The target is a DUF982 domain-containing protein from Phyllobacterium.

Target sequence: MIGAEFPIITVLLADGTTTHRIVSIGQAVDFLVNYWPSERDDRYAIAQQACRDALKGNCSIAAARAAFIDAAREAGIFVDYGFSRRGL

Starting nanobody, numbered sequentially along the chain: QVQLVESGGGLVQAGDSLRLSCAASGRTSNIYRMGWFRQAPGKERERVASINWSGDDIDYADSVKGRFTISRDNAKRTLYLQMNTLKPEDTAVYYCAAEDFSGNIYWGQGTQVTVSS

Modelled complex:
Amino acid sequence: MIGAEFPIITVLLADGTTTHRIVSIGQAVDFLVNYWPSERDDRYAIAQQACRDALKGNCSIAAARAAFIDAAREAGIFVDYGFSRRGL
Amino acid sequence: QVQLVESGGGLVQAGDSLRLSCAASGRTSNIYRMGWFRQAPGKERERVASINWSGDDIDYADSVKGRFTISRDNAKRTLYLQMNTLKPEDTAVYYCAAEDFSGNIYWGQGTQVTVSS
């Protein structure tokens, strides 16, 4: 599945200025596990479980994406700069 | 790891031209694509134009096609935006952006362009 079913999510990195594109559920899981820049608050656990479940086909990609965005907003790292599917 | 510094903004009248520059420094070897974005007060940042490192893949927002030209000088590590036939709707802070192979996007501090009618 290419990015048409996973609208791009853009997040701020720990430096507060660099942004990072997430274009798949696999990248969302990788970011949650390895690169999350803030405290792992309530919505973090929901997002991690939803995204892992979506990777296994046990949860819709749309629901997992929404959970990721909720966690990113709670952490203050969600941004929307209107990137295209090809990046810049 | 990558620093971008924009220059060339200013106050101009409708119909005027401006040329923006973006100087890149740091670890630029992993940058495969650069672009210009803009953000007017109270609006979301939007893409204006982008270009790959070899210069053969260029994309423009519909609102600027035929008026703006993106280019780069790899020897100088500089990205340019030639803005012709400026309109009040082009008023915004213009940001230089660079994307590396890991999907990280680095941003400049922005340069203000104000177009009066």

Every structure and binding outcome here is a computer prediction, and none has been measured.

## Round 1: G35D

We begin with G35D in the binder's CDR1, and predicted affinity decreases sharply. G35 only grazes L88, the last residue of the target chain. With aspartate there, no reliable binding pose emerges, so we have no new contacts to inspect. Glycine takes up almost no room, and a charged side chain may be hard to fit in its place. We keep the starting design.

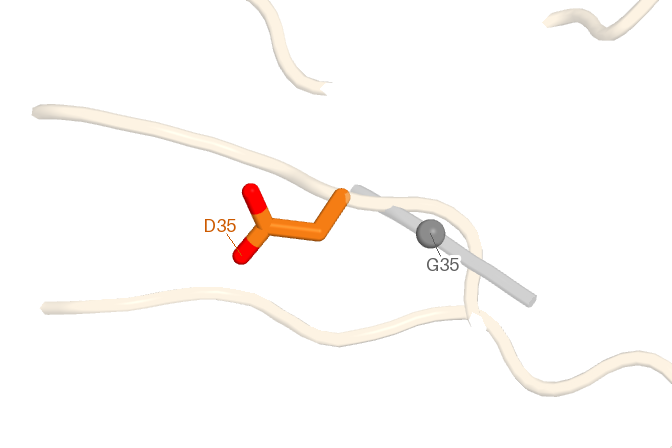
G35D, with no target residue near enough to draw; in the close-ups, old side chains are gray, new ones orange and target residues blue. Throughout, dashed lines are the polar contacts of just the one model drawn; the description keeps to bonds found in a majority of the models.

## Round 2: G103S

With G103S, in CDR3, predicted affinity increases. The glycine already makes a backbone-to-backbone hydrogen bond with R21, on a strand of the target. Serine keeps that bond, packs against R21 and adds a hydrogen bond from its backbone to target H20. Elsewhere, binder E99 stops packing on R21, and binder R33 no longer sits near the like charge of target R86.

The likely benefit is a closer fit along the strand, perhaps helped by serine's less flexible backbone. This becomes the running best.

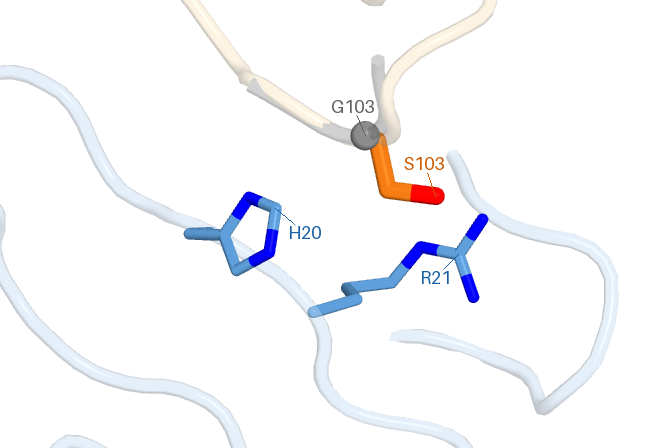
G103S, shown with target H20 and R21.

## Round 3: S50R/S103G

Next comes S50R/S103G, and the decrease in predicted affinity is large. The model cannot place this variant with confidence. S103G simply restores the starting glycine, which supported a pose, so suspicion falls on S50R. In CDR2, S50 packs on target L88 and hydrogen-bonds to its backbone. A long arginine probably crowds a spot that serine fits.

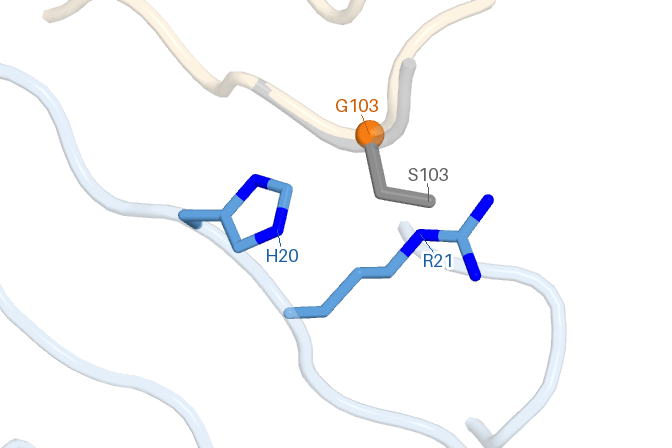
S103G, shown with target H20 and R21.

## Round 4: S103K/N104Q

Predicted affinity decreases steeply with S103K/N104Q, two neighboring edits in CDR3. In the running best, S103 lies against target H20 and R21, and N104 hydrogen-bonds to H20. The variant has no dependable pose. Glutamine keeps asparagine's amide but holds it farther out, which could spoil the bond to H20. We cannot tell whether that, the lysine or the combination is responsible.

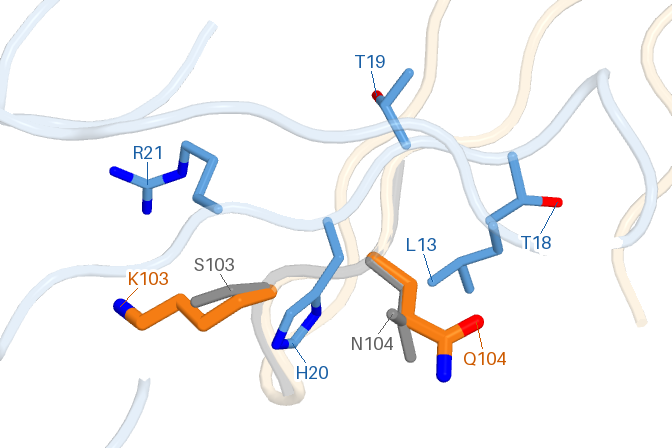
S103K/N104Q, shown with target L13, T18, T19, H20 and R21.

## Round 5: E99D

E99D shortens an acidic side chain in CDR3, and predicted affinity is essentially unchanged. Like glutamate, aspartate forms a salt bridge with target R21 and packs on L88, but the hydrogen bond to the L88 backbone goes. Binder F37 gains packing on target Y81, and N104 on T18, while binder R33 is again close to the positive R86. These changes seem to cancel, and we stay with E99.

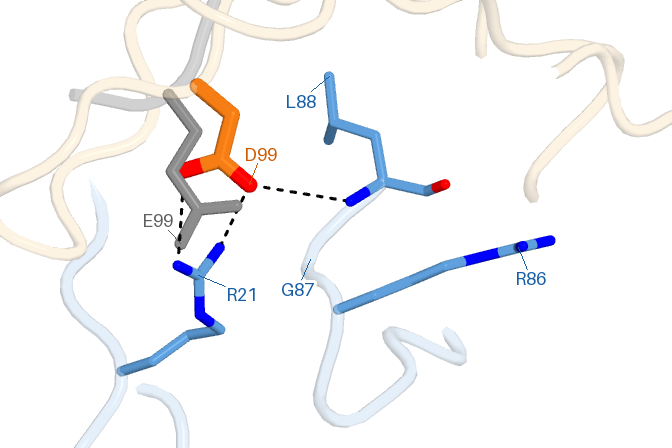
E99D, shown with target R21, R86, G87 and L88.

## Round 6: E99L/S103G

For E99L/S103G, predicted affinity decreases greatly, and no convincing pose is found. Since glycine at 103 takes us back to the start, leucine is the one new feature. It can form neither E99's salt bridge to target R21 nor its side-chain hydrogen bond to L88. Aspartate has just managed without that hydrogen bond, so the negative charge is probably what matters here.

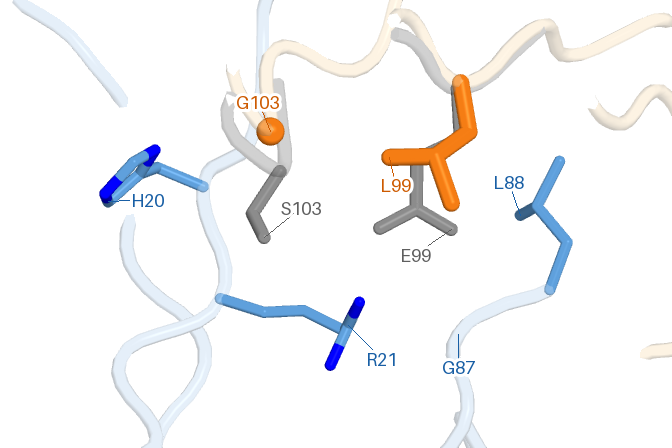
E99L/S103G laid onto the earlier design's pose, with target H20, R21, G87 and L88.

## Round 7: W53S/S103G

W53S/S103G brings a decrease in predicted affinity. Position 53, in CDR2, has no consistent contact with the target as either tryptophan or serine. At 103, glycine retains the backbone bond to target R21 but gives up the packing on it and the bond to H20. Undoing round 2 could be explanation enough, so we learn little about W53.

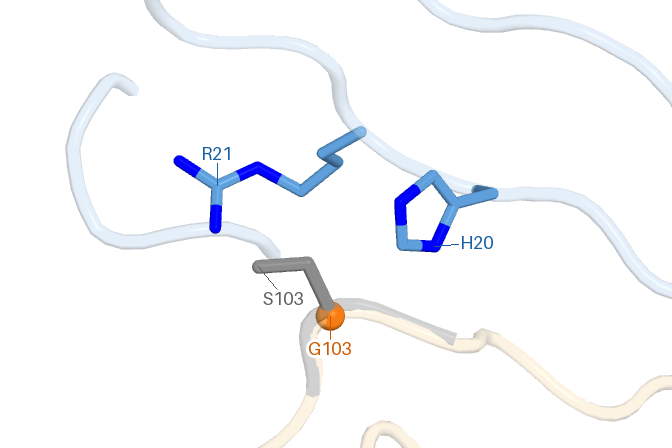
S103G, shown with target H20 and R21.

## Round 8: S103E/I105F

Now we try S103E/I105F, both in CDR3, and predicted affinity decreases. E103 keeps serine's contacts and adds a salt bridge with target R21. Binder D59 also forms a salt bridge with target R86, although binder R47 comes near that same positive charge.

At 105, isoleucine packs on target R21, F83 and L88. Phenylalanine preserves the backbone bond to T19, but its packing moves from F83 to G87. Losing F83 may be the cost, though the edits are not tested apart. Notice that extra salt bridges do not guarantee a better prediction.

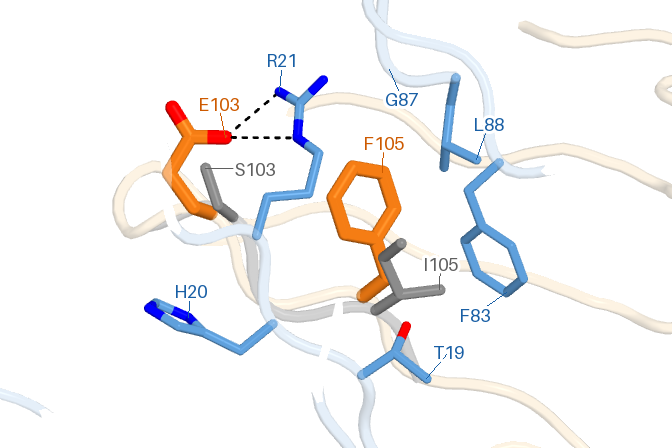
S103E/I105F, shown with target T19, H20, R21, F83, G87 and L88.

## Round 9: M34F/I105Y

M34F/I105Y introduces two aromatic rings, and predicted affinity decreases by a wide margin. M34, in CDR1, only brushes target L88, whereas I105 sits among R21, F83 and L88. The variant yields no trustworthy pose. Both designs with a ring at 105 have lost ground, which suggests limited room there. But residue 34 usually points into a nanobody's core, so phenylalanine could also disturb the fold.

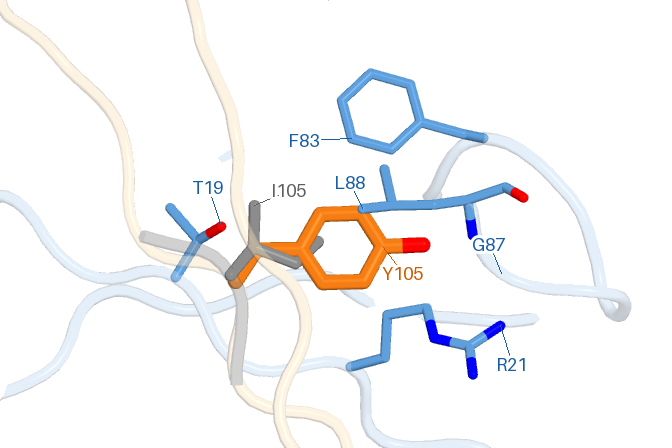
I105Y, shown with target T19, R21, F83, G87 and L88.

## Round 10: F101S/I105T

Predicted affinity increases with F101S/I105T, again within CDR3. Neither residue at 101 holds a lasting contact with the target. Threonine at 105 keeps the backbone bond to T19 and the packing on F83, while letting go of R21 and L88. Binder S103 also loses its bond to H20.

These lost contacts do not explain a gain. Threonine is branched like isoleucine but smaller and more polar, which may suit a place beside the charged R21, yet F101S could equally contribute. Both edits join the running best.

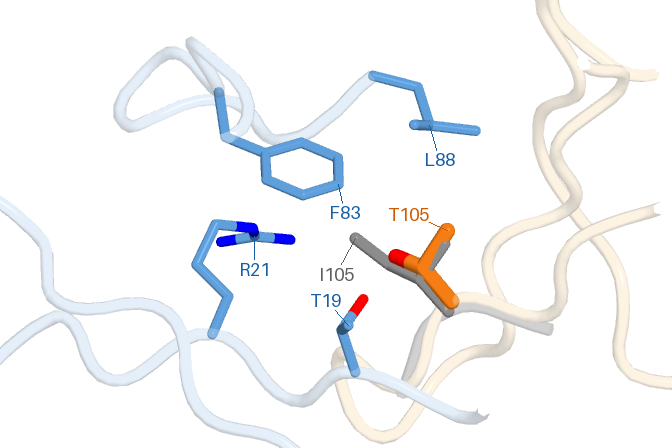
I105T, shown with target T19, R21, F83 and L88.

## Round 11: R33I

R33I, in CDR1, leaves predicted affinity about where it is. The arginine packs on target L88 and hydrogen-bonds to its backbone. Isoleucine packs on F83 instead, and the pose shifts. Binder F37, S50 and A97 all leave L88, with F37 picking up G82 and the other two F83. Apparently the binder can trade one hydrophobic anchor for another at little cost. The edit is not kept.

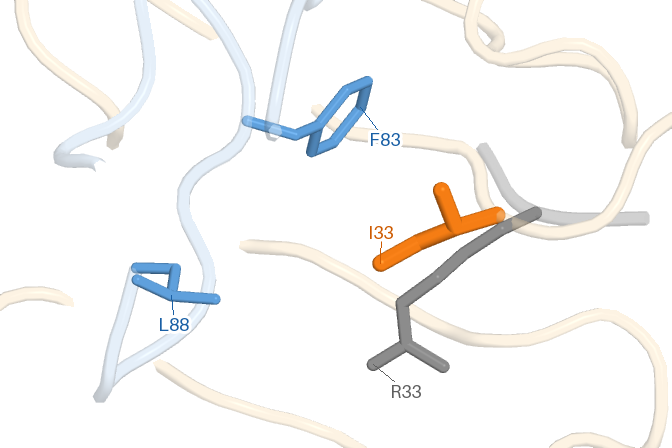
R33I, shown with target F83 and L88.

## Round 12: A98Q

We see no real change in predicted affinity with A98Q. This CDR3 position makes only glancing contact with target L88, before and after. The longer, polar side chain finds no new partner, so it probably points away from the interface. Alanine stays.

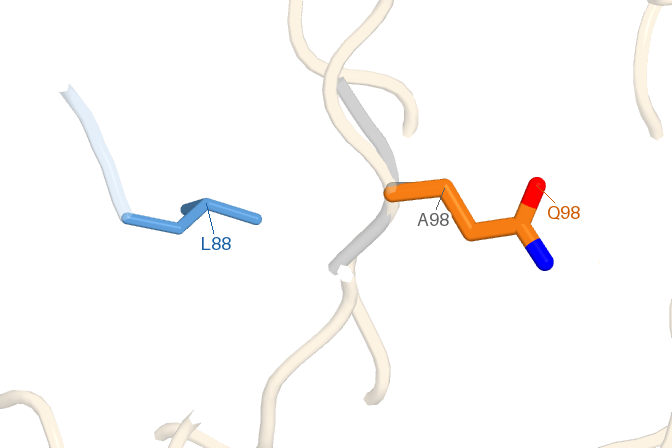
A98Q, shown with target L88.

## Round 13: R33L/S103R

With R33L/S103R, predicted affinity increases. Leucine at 33 exchanges target L88 for F83, and the pose shifts. Binder F37 and S50 release L88, F37 packs on G82, and S50 and A97 pack on F83.

At 103, serine touches only target R21. Arginine keeps that packing and the backbone pairing, regains the bond to H20 and adds another to the R21 backbone. It also packs on H20 and V23 and hydrogen-bonds to Q27, in a helix. Its long stem can lie along the strand while its polar tip reaches farther partners.

R33I produced a similar shift without a gain, which points toward R103, although leucine is not tested alone. We carry both edits forward.

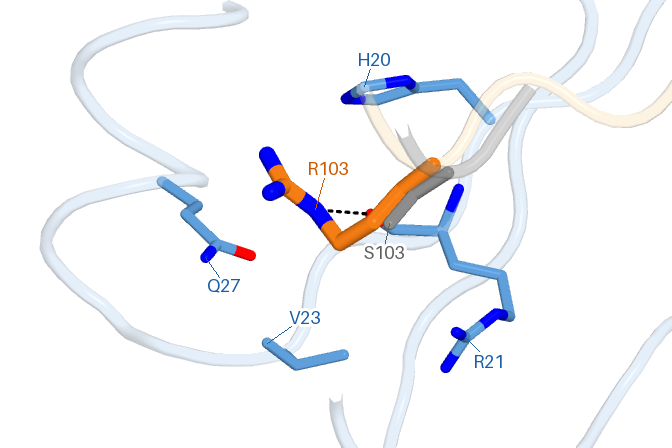
S103R, shown with target H20, R21, V23 and Q27.

## Round 14: D57Y

D57Y, in CDR2, decreases predicted affinity markedly. D57 forms a salt bridge with target R86 in the starting design, but by now it has no stable contact, and tyrosine makes none either. Even so, the pose moves. Binder L33 loses target F83 and F37 loses G82, while R45 gains F83 and E44 moves away from the like-charged D80. The disturbed packing may account for the loss, but the contacts do not show how position 57 causes it.

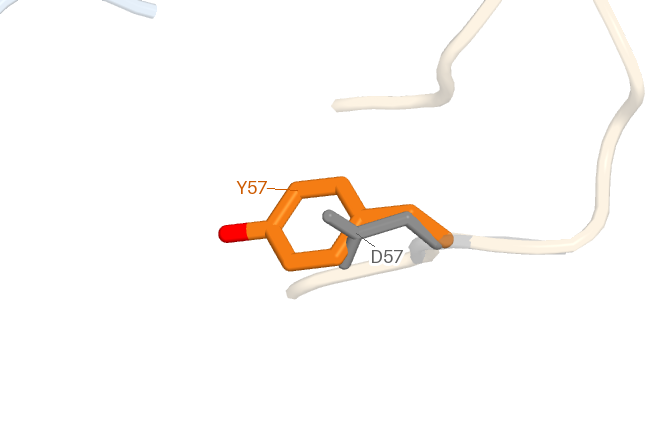
D57Y, with the old binder laid onto the new pose and no target residue near enough to draw.

## Round 15: Y106F

Predicted affinity holds steady with Y106F. Both rings pack on target T18 from this position in CDR3, so the hydroxyl appears to add little. The running best keeps its tyrosine.

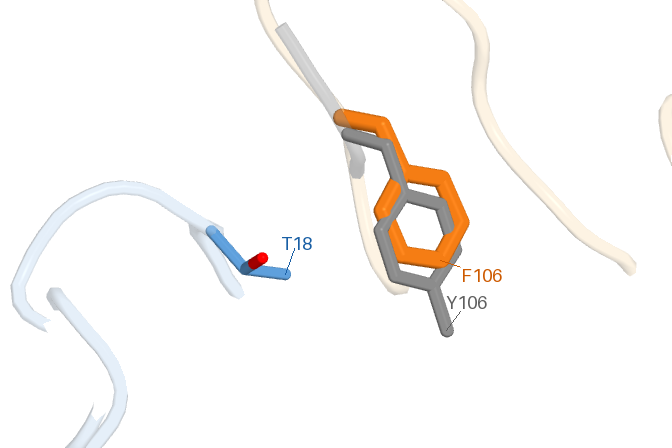
Y106F, shown with target T18.

## Round 16: E99D

We return to E99D, and this time predicted affinity increases. Aspartate preserves the salt bridge with target R21 and the packing on F83, though it no longer packs on R21. Binder T105 now hydrogen-bonds to R21, and Y32 packs on L88, while S50 loses F83.

Why does this differ from round 5? There, shortening the side chain cost a hydrogen bond to L88, and position 105 held an isoleucine. Here that bond is already gone, and threonine offers a hydroxyl, so the shorter acid plausibly lets both residues engage R21. D99 enters the running best.

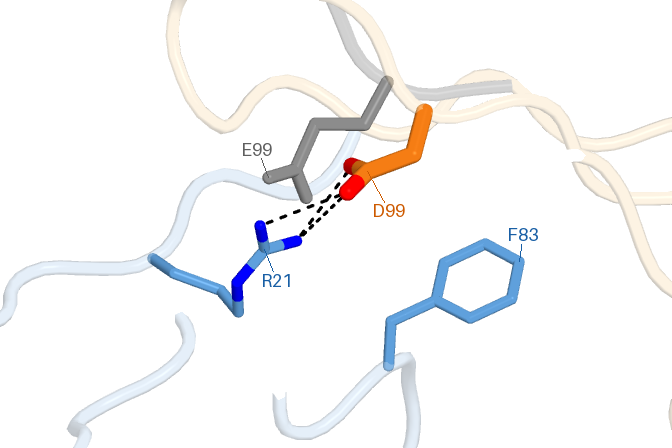
E99D, shown with target R21 and F83.

## Round 17: Y106R

Y106R makes little difference to predicted affinity. Tyrosine packs on target T18, whereas arginine packs on T17 and hydrogen-bonds to it. Binder N104 takes up T18 and W107 gains a backbone bond with T17, but R103 loses its packing on H20. It looks like an even exchange, and we leave Y106 in place.

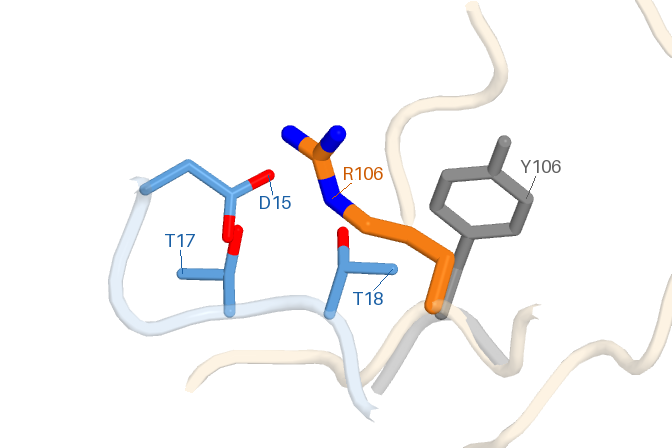
Y106R, shown with target D15, T17 and T18.

## Round 18: L33R/R103G

L33R/R103G restores two starting residues, and predicted affinity decreases substantially. Arginine at 33 gives up leucine's packing on target F83 and R85 and returns to L88. The pose shifts, with binder F37 and S50 also back on L88, while Y32 loses L88, F37 loses G82 and A97 loses F83.

Glycine at 103 keeps only the backbone bond to target R21, forfeiting H20, V23 and Q27. That probably accounts for much of the decrease, though the two edits act together. Neither is kept.

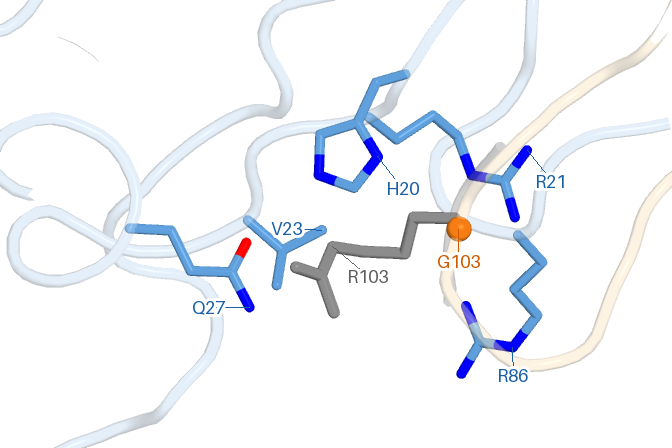
R103G, shown with target H20, R21, V23, Q27 and R86.

## Round 19: S101T

With S101T, predicted affinity stays level. Serine and threonine both just skim target L88 from CDR3. Binder Y32 gains packing and a hydrogen bond with target R85, with no evident benefit. The extra methyl group seems to matter little at this edge of the interface, and serine stays.

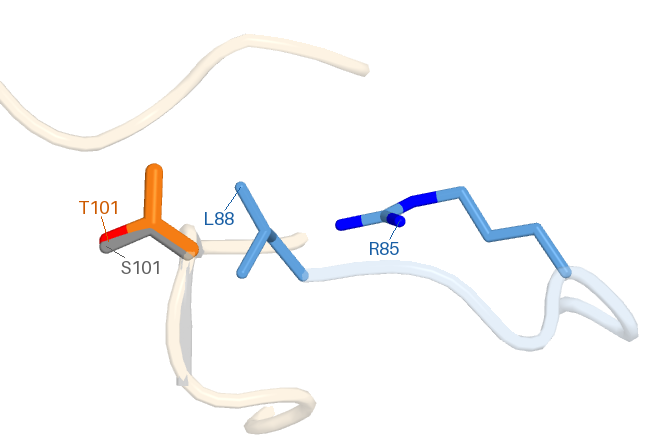
S101T, shown with target R85 and L88.

## The resulting design

The overall best is the design from round 16, which differs from the start by R33L/E99D/F101S/G103R/I105T. Its predicted affinity is far higher, and its interface is modelled with confidence.

Final sequence: QVQLVESGGGLVQAGDSLRLSCAASGRTSNIYLMGWFRQAPGKERERVASINWSGDDIDYADSVKGRFTISRDNAKRTLYLQMNTLKPEDTAVYYCAADDSSRNTYWGQGTQVTVSS

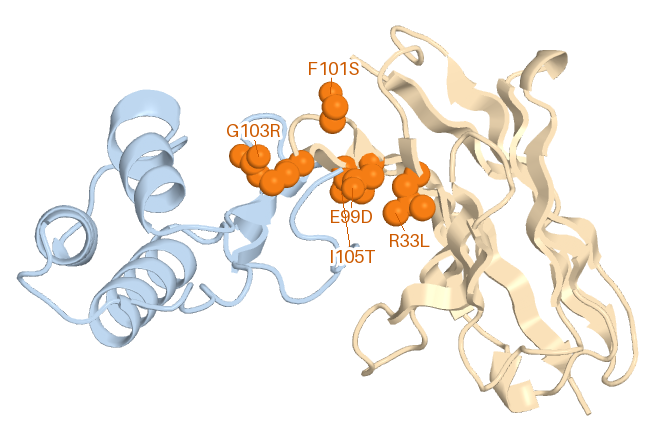
The whole final complex, with the target pale blue, the binder pale orange and side chains that differ from the start as orange spheres.

## What this target wants

The predictions favor a CDR3 that pairs with the target's T19–R21 strand through the backbone at binder positions 103 and 105. They favor an acid at 99 for target R21, preferably aspartate in the final setting. Arginine suits 103, where it reaches V23 and Q27, and the compact threonine suits 105, although each arrives with a second edit. Binder N104 and W107 add hydrogen bonds to H20 and T19.

They also favor hydrophobic packing on the target's Y81–F83 loop. Binder L33, F37, A97 and T105 gather around F83, while framework R45 and W107 rest on Y81. Positions 98, 101 and 106 tolerate the substitutions tried.

The predictions argue against losing the charge at 99, and against aspartate at 35, arginine at 50 or tyrosine at 57. With less certainty, they also disfavor aromatic rings at 105, the S103K/N104Q pair and a return to glycine at 103.